# Side-chain preferences of a minibinder against lumazine synthase

An aspartate in an acidic loop is the most distinctive residue of this site on bacterial 6,7-dimethyl-8-ribityllumazine synthase, an enzyme of riboflavin biosynthesis. Beside the loop, a target helix presents leucine, asparagine and phenylalanine to a helical minibinder of 92 residues.

Target sequence: MKQIAIILSEFNTKVTDGLLLGCKNALFERGVNDSEIKLLKVPGAFELPAAANQLTQLPDIKAVIVLGAIIKGETDHYTYICQAVSYGLMKVTLNSSIPVLFGVLTCPTFELAFNRSEPDDDNNKGYEVGIAAMDMLGI

Starting binder sequence: SPLFDDDDDDDDLGPEQYEEYLQERLVYSRVVRIARKLARENGKLNYGDYLKPVKKFLKRQKLDPKKYPKVIKHSAKRGIKKYKKAEAKKKQ

This is the structural model for those sequences.
């Protein structure tokens, strides 16, 4: 049975844990159970593109969902990291035969990121990309 | 502080207890969403009708329903509250 991979950045865990829960809610609402989910944790958002590239090469993975949060003021490299992560993930997506979903918040404040990561909200970014993953798989 | 989660209990958890905390948050949020959906569809929440899809969800995910009795009960109230708040915004 093929799995859906979730790659979770552990930088800004108060936000990214909420993204994970929202994403799982989306998958569960679409009939996925926990045994069909492969979770890979990485230290920060900069590690997301390489991890996604590796997982898209595995024969037992049918989609890759990338979850992270980059908040201005927590690193001197905010713009650089946002650009590197977004560009790197786009390259992975274009070279992948399976869906790659971009669930990375890039926010100027913690409050804005937190407001997009409340687990039971429809506007949770993790929930949104979880639904998008299922939509892509249904195509 | 408004910048941080106000639930201080989760800041002191060890790795195993933190994983159980996350699992409980998952069940809570999922069950809240079930309750809100049913309230939206039916205009109210009948508790017996709510428990059926909750137990089905837990079985499909191989989760023990006996671990979540308080969470299941309290999440029904929150789901109804979120439904009513959304309905109030539509009337404004």
């Amino acid at each position: 049975m093929k799995q859906i991979a979730i790659i979770l950045s552990e930088f800004n865990t108060k936000v990214t844990d909420g993204l994970l829960l929202g994403c799982k809610n989306a998958l569960f609402e679409r009939g996925v159970n926990d045994s069909e989910i492969k979770l890979l944790k990485v230290p920060g958002a900069f590690e997301l593109p390489a991890a996604a590239n590796q997982l898209t090469q595995l024969p037992d993975i049918k989609a890759v969902i990338v979850l992270g949060a980059i908040i201005k003021g927590e690193t001197d490299h905010y713009t650089y990291i946002c650009q590197a992560v977004s560009y790197g993930l786009m390259k992975v997506t274009l070279n992948s035969s399976i869906p790659v979903l971009f669930g990375v918040l890039t926010c100027p404040t913690f409050e804005l990121a937190f407001n997009r990561s409340e687990p039971d909200d429809d506007n949770n970014k993790g929930y949104e990309v979880g639904i998008a993953a299922m939509d892509m798989l249904g195509i | 502080s408004p910048l941080f989660d106000d639930d201080d209990d989760d800041d002191d958890l060890g790795p195993e207890q933190y994983e159980e905390y996350l699992q409980e948050r998952l069940v809570y949020s999922r069950v809240v969403r079930i309750a809100r959906k049913l309230a939206r569809e039916n205009g109210k929440l009948n508790y017996g009708d709510y428990l059926k899809p909750v137990k089905k969800f837990l079985k499909r995910q191989k989760l023990d329903p006996k671990k979540y009795p308080k969470v299941i009960k309290h999440s029904a109230k929150r789901g109804i509250k979120k439904y009513k708040k959304a309905e109030a915004k539509k009337k404004q």

Each round applies one or two swaps to the reference, meaning the best binder so far. All structures and changes in binding come from computational prediction, and none is measured experimentally.

## Round 1: p.Arg25Gly and p.Arg60Phe

With p.Arg25Gly and p.Arg60Phe, predicted affinity decreases sharply. In the reference, binder Arg25 in helix 1 rests against target Leu21, and binder Arg60 in helix 2 hydrogen-bonds to the backbone of target Gly31. The variant cannot be placed reliably on the target. Glycine removes a side chain and may loosen the helix, while phenylalanine cannot make the hydrogen bond, so either swap could be responsible. Neither is kept.

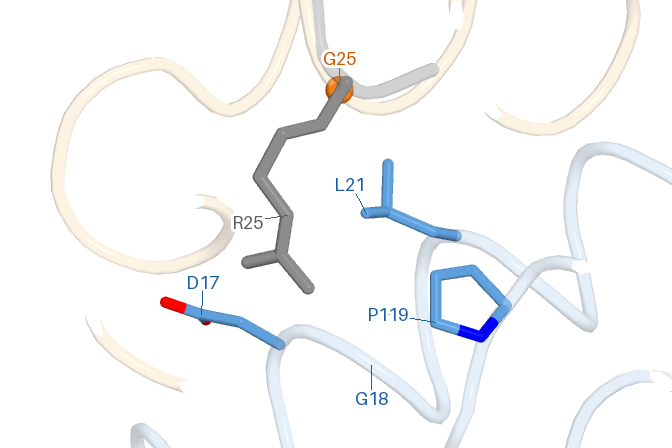
The p.Arg25Gly swap, with the old side chain in gray, the new residue in orange, and target Asp17, Gly18, Leu21 and Pro119 in blue. Dashes in these pictures mark polar contacts in a single prediction; the text counts only contacts that most of the models share.

## Round 2: p.Asp10Val and p.Arg30Tyr

Combining p.Asp10Val with p.Arg30Tyr increases predicted affinity, and this variant becomes the reference. In binder helix 1, Arg30 forms a salt bridge with target Glu29, whereas Tyr30 lies across target Asn25, Phe28 and Glu29. Binder loop position 10 has no lasting target contact in either form. Broader packing by the aromatic ring is the likelier explanation, although the swaps are not tested separately.

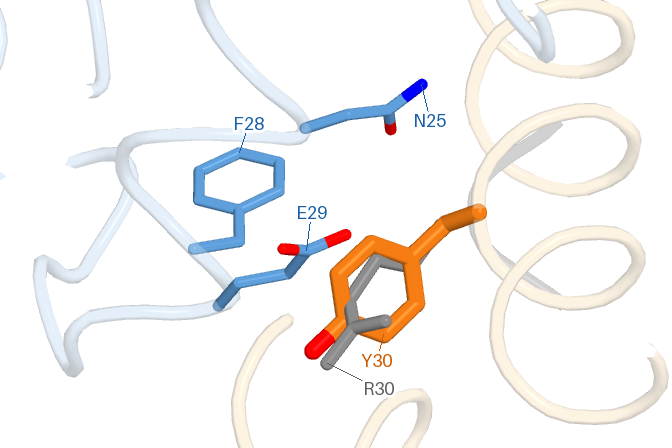
The p.Arg30Tyr swap beside target Asn25, Phe28 and Glu29.

## Round 3: p.Leu26Ala

The swap p.Leu26Ala causes a large decrease in predicted affinity and is dropped. From binder helix 1, Leu26 reaches target Leu21, Lys24 and Phe28, but alanine falls short of Leu21. Binder Ser29 and Val32 also lose their packing against the acidic loop. New hydrogen bonds, from binder Gln23 to target Asp34 and binder Ser29 to target Asp120, apparently cannot make up for the poorer fit.

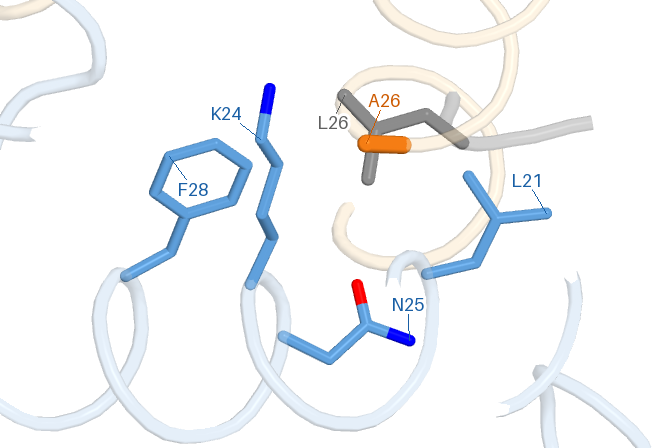
The p.Leu26Ala swap with target Leu21, Lys24, Asn25 and Phe28.

## Round 4: p.Ser29Ile and p.Arg36Leu

When p.Ser29Ile and p.Arg36Leu enter helix 1 together, predicted affinity decreases steeply, so the reference stands. Binder Ile29 still touches target Asn25 and Pro119, but lacks serine's hydrogen bond to Asn25 and its contact with Asp120. Binder Leu36 gives up arginine's salt bridge to target Asp122 and its hydrogen bond to the Asp120 backbone. Both swaps put hydrocarbon opposite polar groups, and both may contribute.

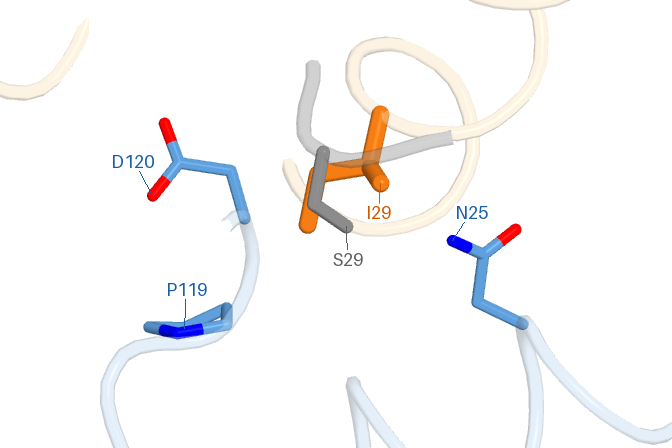
The p.Ser29Ile swap near target Asn25, Pro119 and Asp120.

## Round 5: p.Pro65Glu

After p.Pro65Glu, predicted affinity is essentially unchanged. Neither residue engages the target from this binder loop, which may explain the tolerance. Binder Arg60 gains a contact with target Asn33 without evident benefit, and the reference keeps its proline.

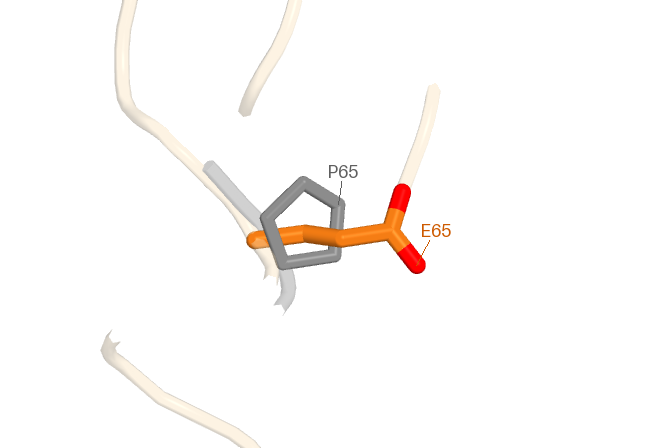
The p.Pro65Glu swap, with no target residue close enough to draw.

## Round 6: p.Leu22Tyr and p.Leu26Ile

The helix 1 pair p.Leu22Tyr and p.Leu26Ile decreases predicted affinity greatly and is discarded. Binder position 22 trades contact with target Asp17 for packing against Leu20 and a hydrogen bond to Lys24. Binder Ile26 retains target Leu21 and Phe28 but loses Lys24, while binder Ser29 parts from target Asp120. Tyrosine's bulk or isoleucine's branch near the backbone could be unseating the helix.

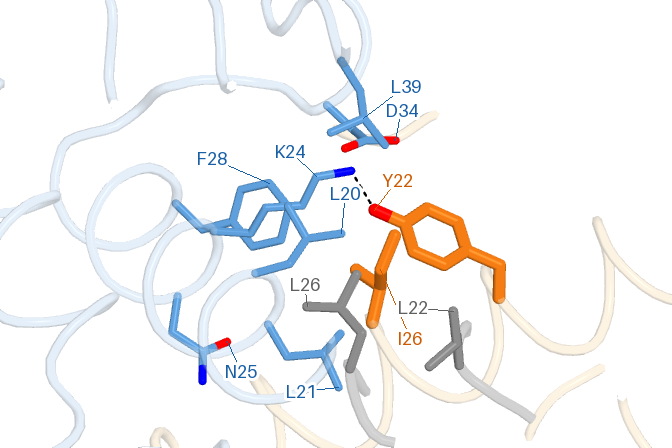
The p.Leu22Tyr and p.Leu26Ile swaps among target residues including Leu20, Leu21, Lys24 and Phe28.

## Round 7: p.Tyr18Phe and p.Arg33Glu

Introducing p.Tyr18Phe and p.Arg33Glu into helix 1 brings a large decrease in predicted affinity. In the reference, binder Tyr18 hydrogen-bonds to target Asp17, and binder Arg33 forms salt bridges with target Glu29 and Asp122 and a hydrogen bond with Tyr127. The variant yields no trustworthy complex and is set aside. Repulsion between glutamate and the acidic surface is a plausible cause, but the missing tyrosine hydroxyl may also matter.

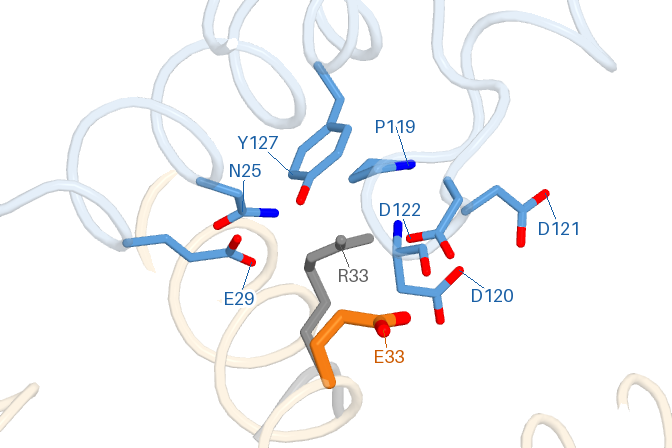
The p.Arg33Glu swap, overlaid on the reference pose, with target residues including Glu29, Asp120, Asp122 and Tyr127.

## Round 8: p.Gln61Arg and p.Lys82His

With p.Gln61Arg and p.Lys82His, predicted affinity decreases, and neither is retained. In binder helix 2, Arg61 preserves glutamine's contact with target Phe28 and adds a salt bridge to target Asp34. In helix 3, His82 only grazes target Asp120 and Asp121, where lysine forms salt bridges. The effects cannot be separated, but a new charge pair evidently does not guarantee a gain.

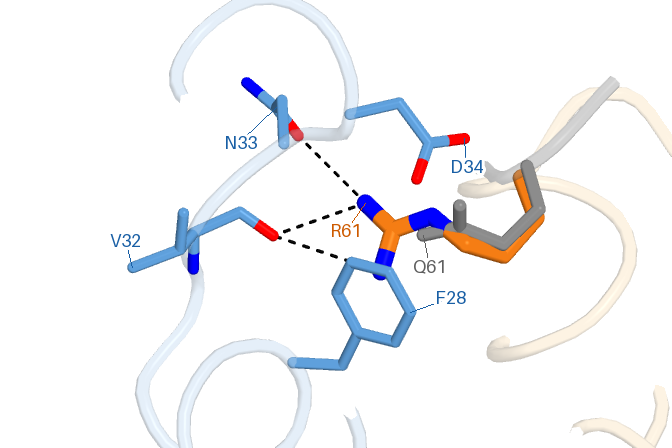
The p.Gln61Arg swap beside target Phe28, Val32, Asn33 and Asp34.

## Round 9: p.Ser29Lys

On its own, p.Ser29Lys sharply decreases predicted affinity. Binder Ser29 hydrogen-bonds to target Asn25 and nestles against Pro119 and Asp120, whereas the lysine variant has no dependable bound arrangement. A positive charge might seem suited to the acidic loop, but the space is probably too tight for so long a side chain. Serine stays.

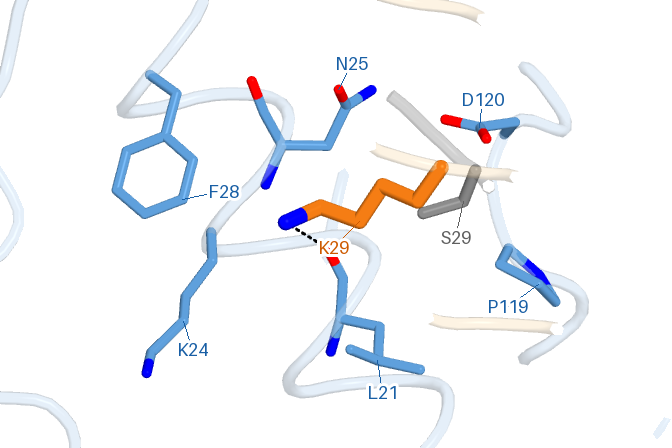
The p.Ser29Lys swap with target residues including Asn25, Pro119 and Asp120.

## Round 10: p.Arg25Gly and p.Tyr30Arg

Pairing p.Arg25Gly with p.Tyr30Arg decreases predicted affinity heavily, leaving the reference in place. The swaps remove the binder side chains that cover target Leu21 and the patch around target Phe28, and the variant's position on the target is uncertain. Because the starting binder forms an interface with Arg30, suspicion falls on Gly25, shared with round 1, although it is not tested alone.

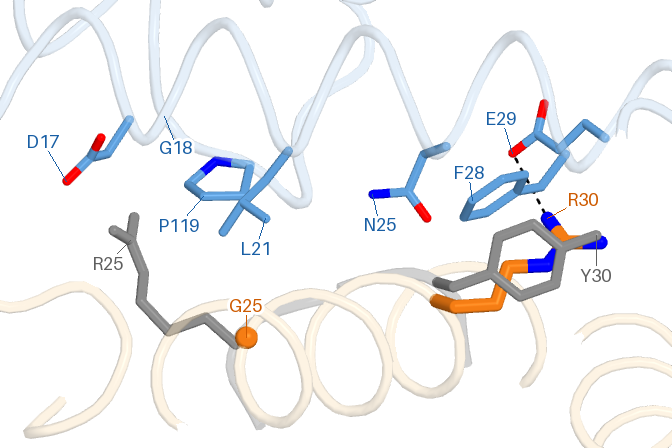
The p.Arg25Gly and p.Tyr30Arg swaps with target residues including Leu21, Asn25, Phe28 and Glu29.

## Round 11: p.Ser29Thr

For p.Ser29Thr, predicted affinity decreases, and the swap is not adopted. Threonine keeps serine's hydrogen bond to target Asn25 and its contacts with Pro119 and Asp120, and binder Arg40 gains a salt bridge to target Asp122. These contacts do not explain the loss. Taken with the isoleucine and lysine variants, the result suggests that even an extra methyl group crowds this position.

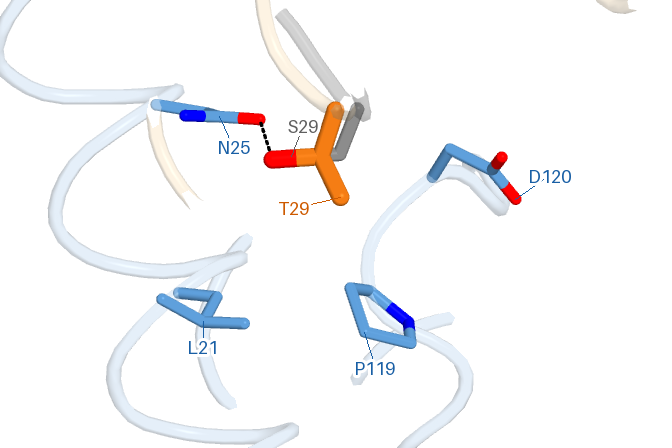
The p.Ser29Thr swap near target Leu21, Asn25, Pro119 and Asp120.

## Round 12: p.Lys82Glu

The charge reversal p.Lys82Glu leaves predicted affinity about level. The salt bridges from binder Lys82 to target Asp120 and Asp121 disappear, while binder Arg25 and Arg40 gain bridges to target Glu118 and Asp122, respectively. Either the lysine contributes little or the new pairs compensate, which hints that its loss alone may not explain round 8. The reference retains Lys82.

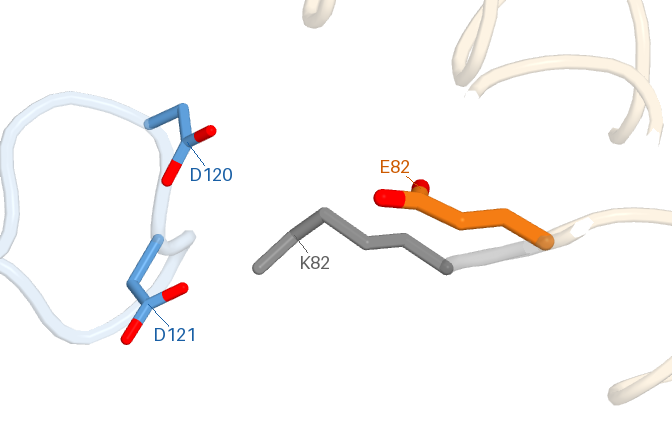
The p.Lys82Glu swap with target Asp120 and Asp121.

## Round 13: p.Asp12Asn and p.Gly48Glu

With p.Asp12Asn and p.Gly48Glu, predicted affinity increases, and both pass into the reference. Neither binder position, 12 in a loop or 48 in helix 2, holds a persistent target contact before or after, so the interface offers no explanation. Replacing glycine may steady the helix, but the gain belongs to the pair.

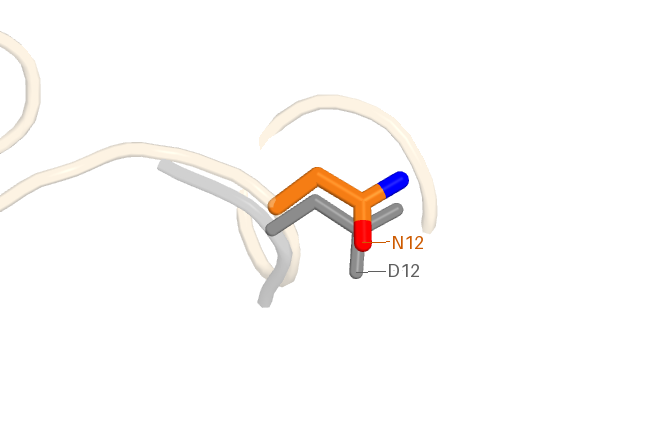
The p.Asp12Asn swap, with no target residue within drawing range.

## Round 14: p.Arg25Met

The single swap p.Arg25Met decreases predicted affinity and is not carried forward. Binder Arg25 leans on target Leu21, whereas methionine settles against target Pro119, and binder Lys82 loses its packing against target Asp120. Arginine may suit this spot because its long stem covers the leucine while its charge complements the acidic surroundings.

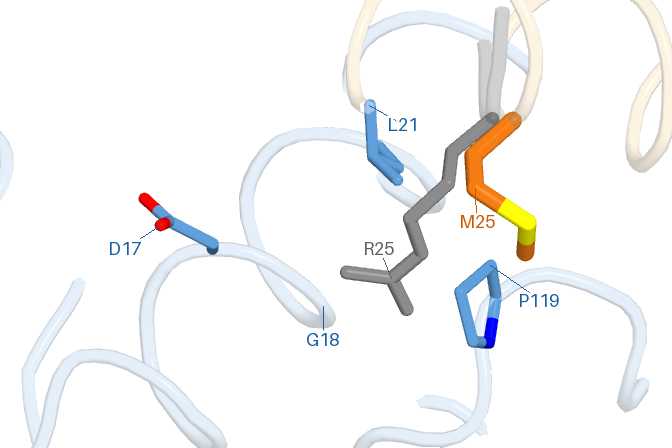
The p.Arg25Met swap beside target Asp17, Gly18, Leu21 and Pro119.

## Round 15: p.Val31Leu

Following p.Val31Leu, predicted affinity increases, making this variant the reference. Binder position 31 lies in helix 1 between the interface residues Tyr30 and Val32, yet neither valine nor leucine consistently touches the target. The benefit is presumably indirect, perhaps through leucine's greater helix propensity or better packing within the binder.

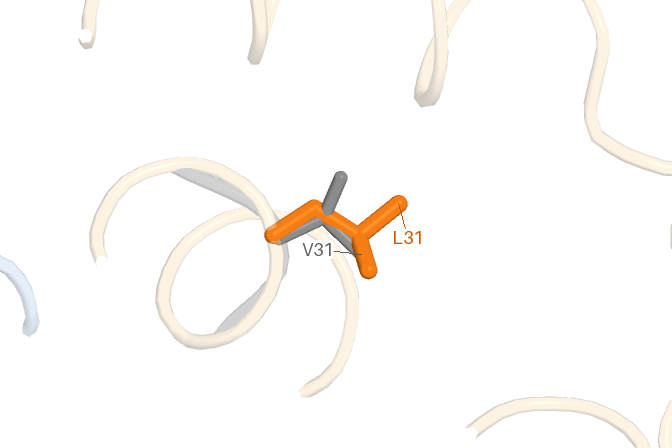
The p.Val31Leu swap, with no target residue near enough to appear.

## Round 16: p.Arg36Lys and p.Ile80Val

Together, p.Arg36Lys and p.Ile80Val make no appreciable difference to predicted affinity, and the reference stands. Like arginine, binder Lys36 hydrogen-bonds to the backbone of target Asp120 and pairs with Asp122, so either flexible cation seems adequate. Binder position 80 in helix 3 stays outside the interface.

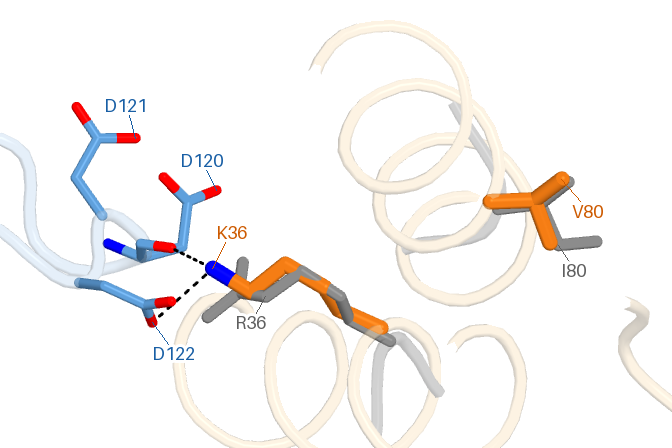
The p.Arg36Lys and p.Ile80Val swaps with target Asp120, Asp121 and Asp122.

## Round 17: p.Asp8Leu and p.Arg60Lys

Under p.Asp8Leu and p.Arg60Lys, predicted affinity holds roughly steady. Binder Lys60 keeps arginine's hydrogen bond to target Asn33 but loses the contacts with Gly31, and binder Arg25 slips away from target Pro119. Binder loop position 8 has no stable target partner either way. The lost contacts appear dispensable in this combination, and neither swap is kept.

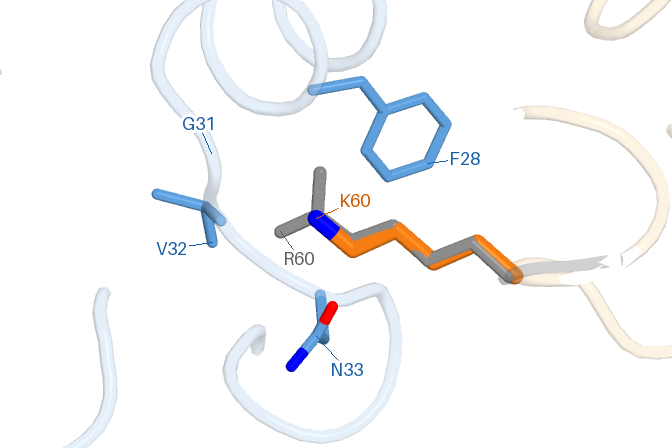
The p.Arg60Lys swap near target Phe28, Gly31, Val32 and Asn33.

## Round 18: p.Arg36Lys

Tested alone, p.Arg36Lys leaves predicted affinity much the same. Lysine again reproduces the backbone hydrogen bond to target Asp120 and the salt bridge to Asp122, while binder Arg25 loses touch with target Pro119. Charge and hydrogen-bond donation therefore seem more important here than arginine's shape. The reference keeps Arg36.

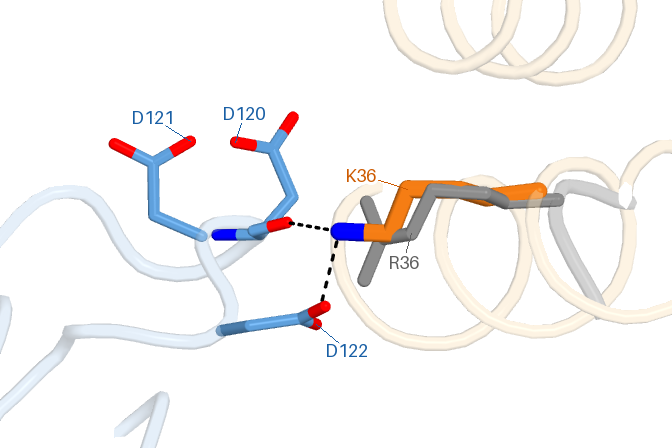
The p.Arg36Lys swap beside target Asp120, Asp121 and Asp122.

## Round 19: p.Leu26Gln

The swap p.Leu26Gln has no clear effect on predicted affinity and is not adopted. Glutamine maintains leucine's contacts with target Leu21, Lys24 and Phe28 and adds hydrogen bonds to Asn25 and the Leu21 backbone. Nearby, binder Tyr30 loses its backbone bond to target Asn25. Binder Arg33 exchanges bonds to target Asn25 and Pro119 for links to Glu29, Asp120 and Tyr127. Compared with the alanine and isoleucine variants, this suggests that reach and shape matter more than hydrophobicity at binder position 26.

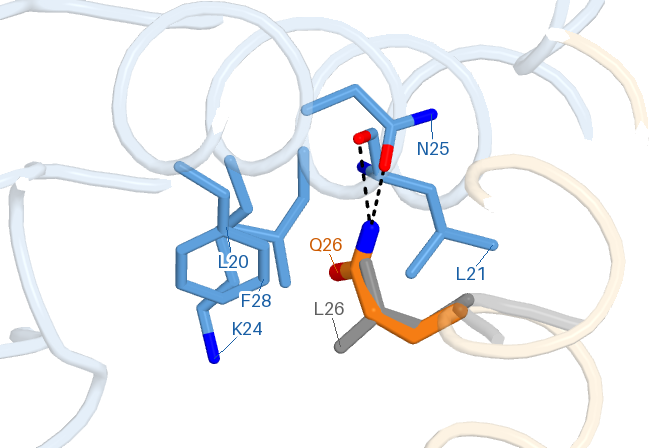
The p.Leu26Gln swap with target Leu20, Leu21, Lys24, Asn25 and Phe28.

## The resulting design and what the target favors

The best design is the reference from round 15, carrying p.Asp10Val, p.Asp12Asn, p.Arg30Tyr, p.Val31Leu and p.Gly48Glu. Its predicted affinity is far higher than that of the starting binder, and its interface is modelled with confidence.

Final binder sequence: SPLFDDDDDVDNLGPEQYEEYLQERLVYSYLVRIARKLARENGKLNYEDYLKPVKKFLKRQKLDPKKYPKVIKHSAKRGIKKYKKAEAKKKQ

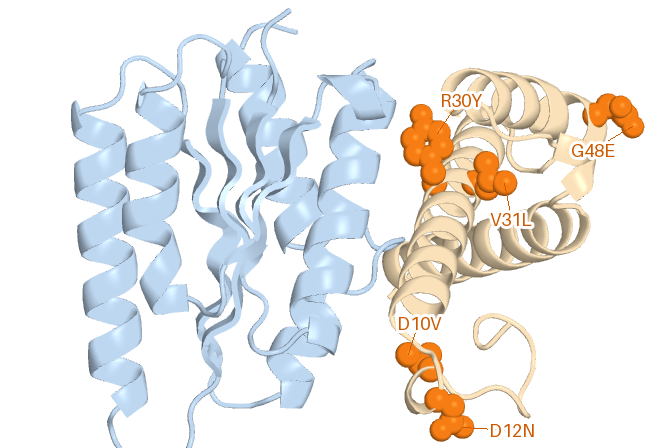
The whole final complex, with the target in pale blue, the binder in pale orange and side chains that differ from the start as orange spheres.

Binder helix 1 carries most of the interface. The predictions favor arginine at position 25, over target Leu21, and leucine or glutamine at 26, spanning target Leu21, Lys24 and Phe28. Binder position 29 does best with a small, hydrogen-bonding serine between target Asn25 and the acidic loop. Tyrosine at binder position 30 appears to suit the surface around target Phe28, although that evidence comes from paired swaps.

Opposite target Asp120 and Asp122, the predictions favor positive charge, with arginine at binder position 33 and arginine or lysine at 36, though here too the losses come from paired swaps. Binder positions 60 and 82 are more forgiving, accepting lysine and glutamate, respectively. Outside the interface, binder Leu31 and the combination of Asn12 and Glu48 raise predicted affinity.

The predictions argue most directly against enlarging binder Ser29, shortening Leu26 to alanine or replacing Arg25 with methionine. With less certainty, they also disfavor glycine at binder position 25, an acid at 33 and a hydrophobic residue at 36.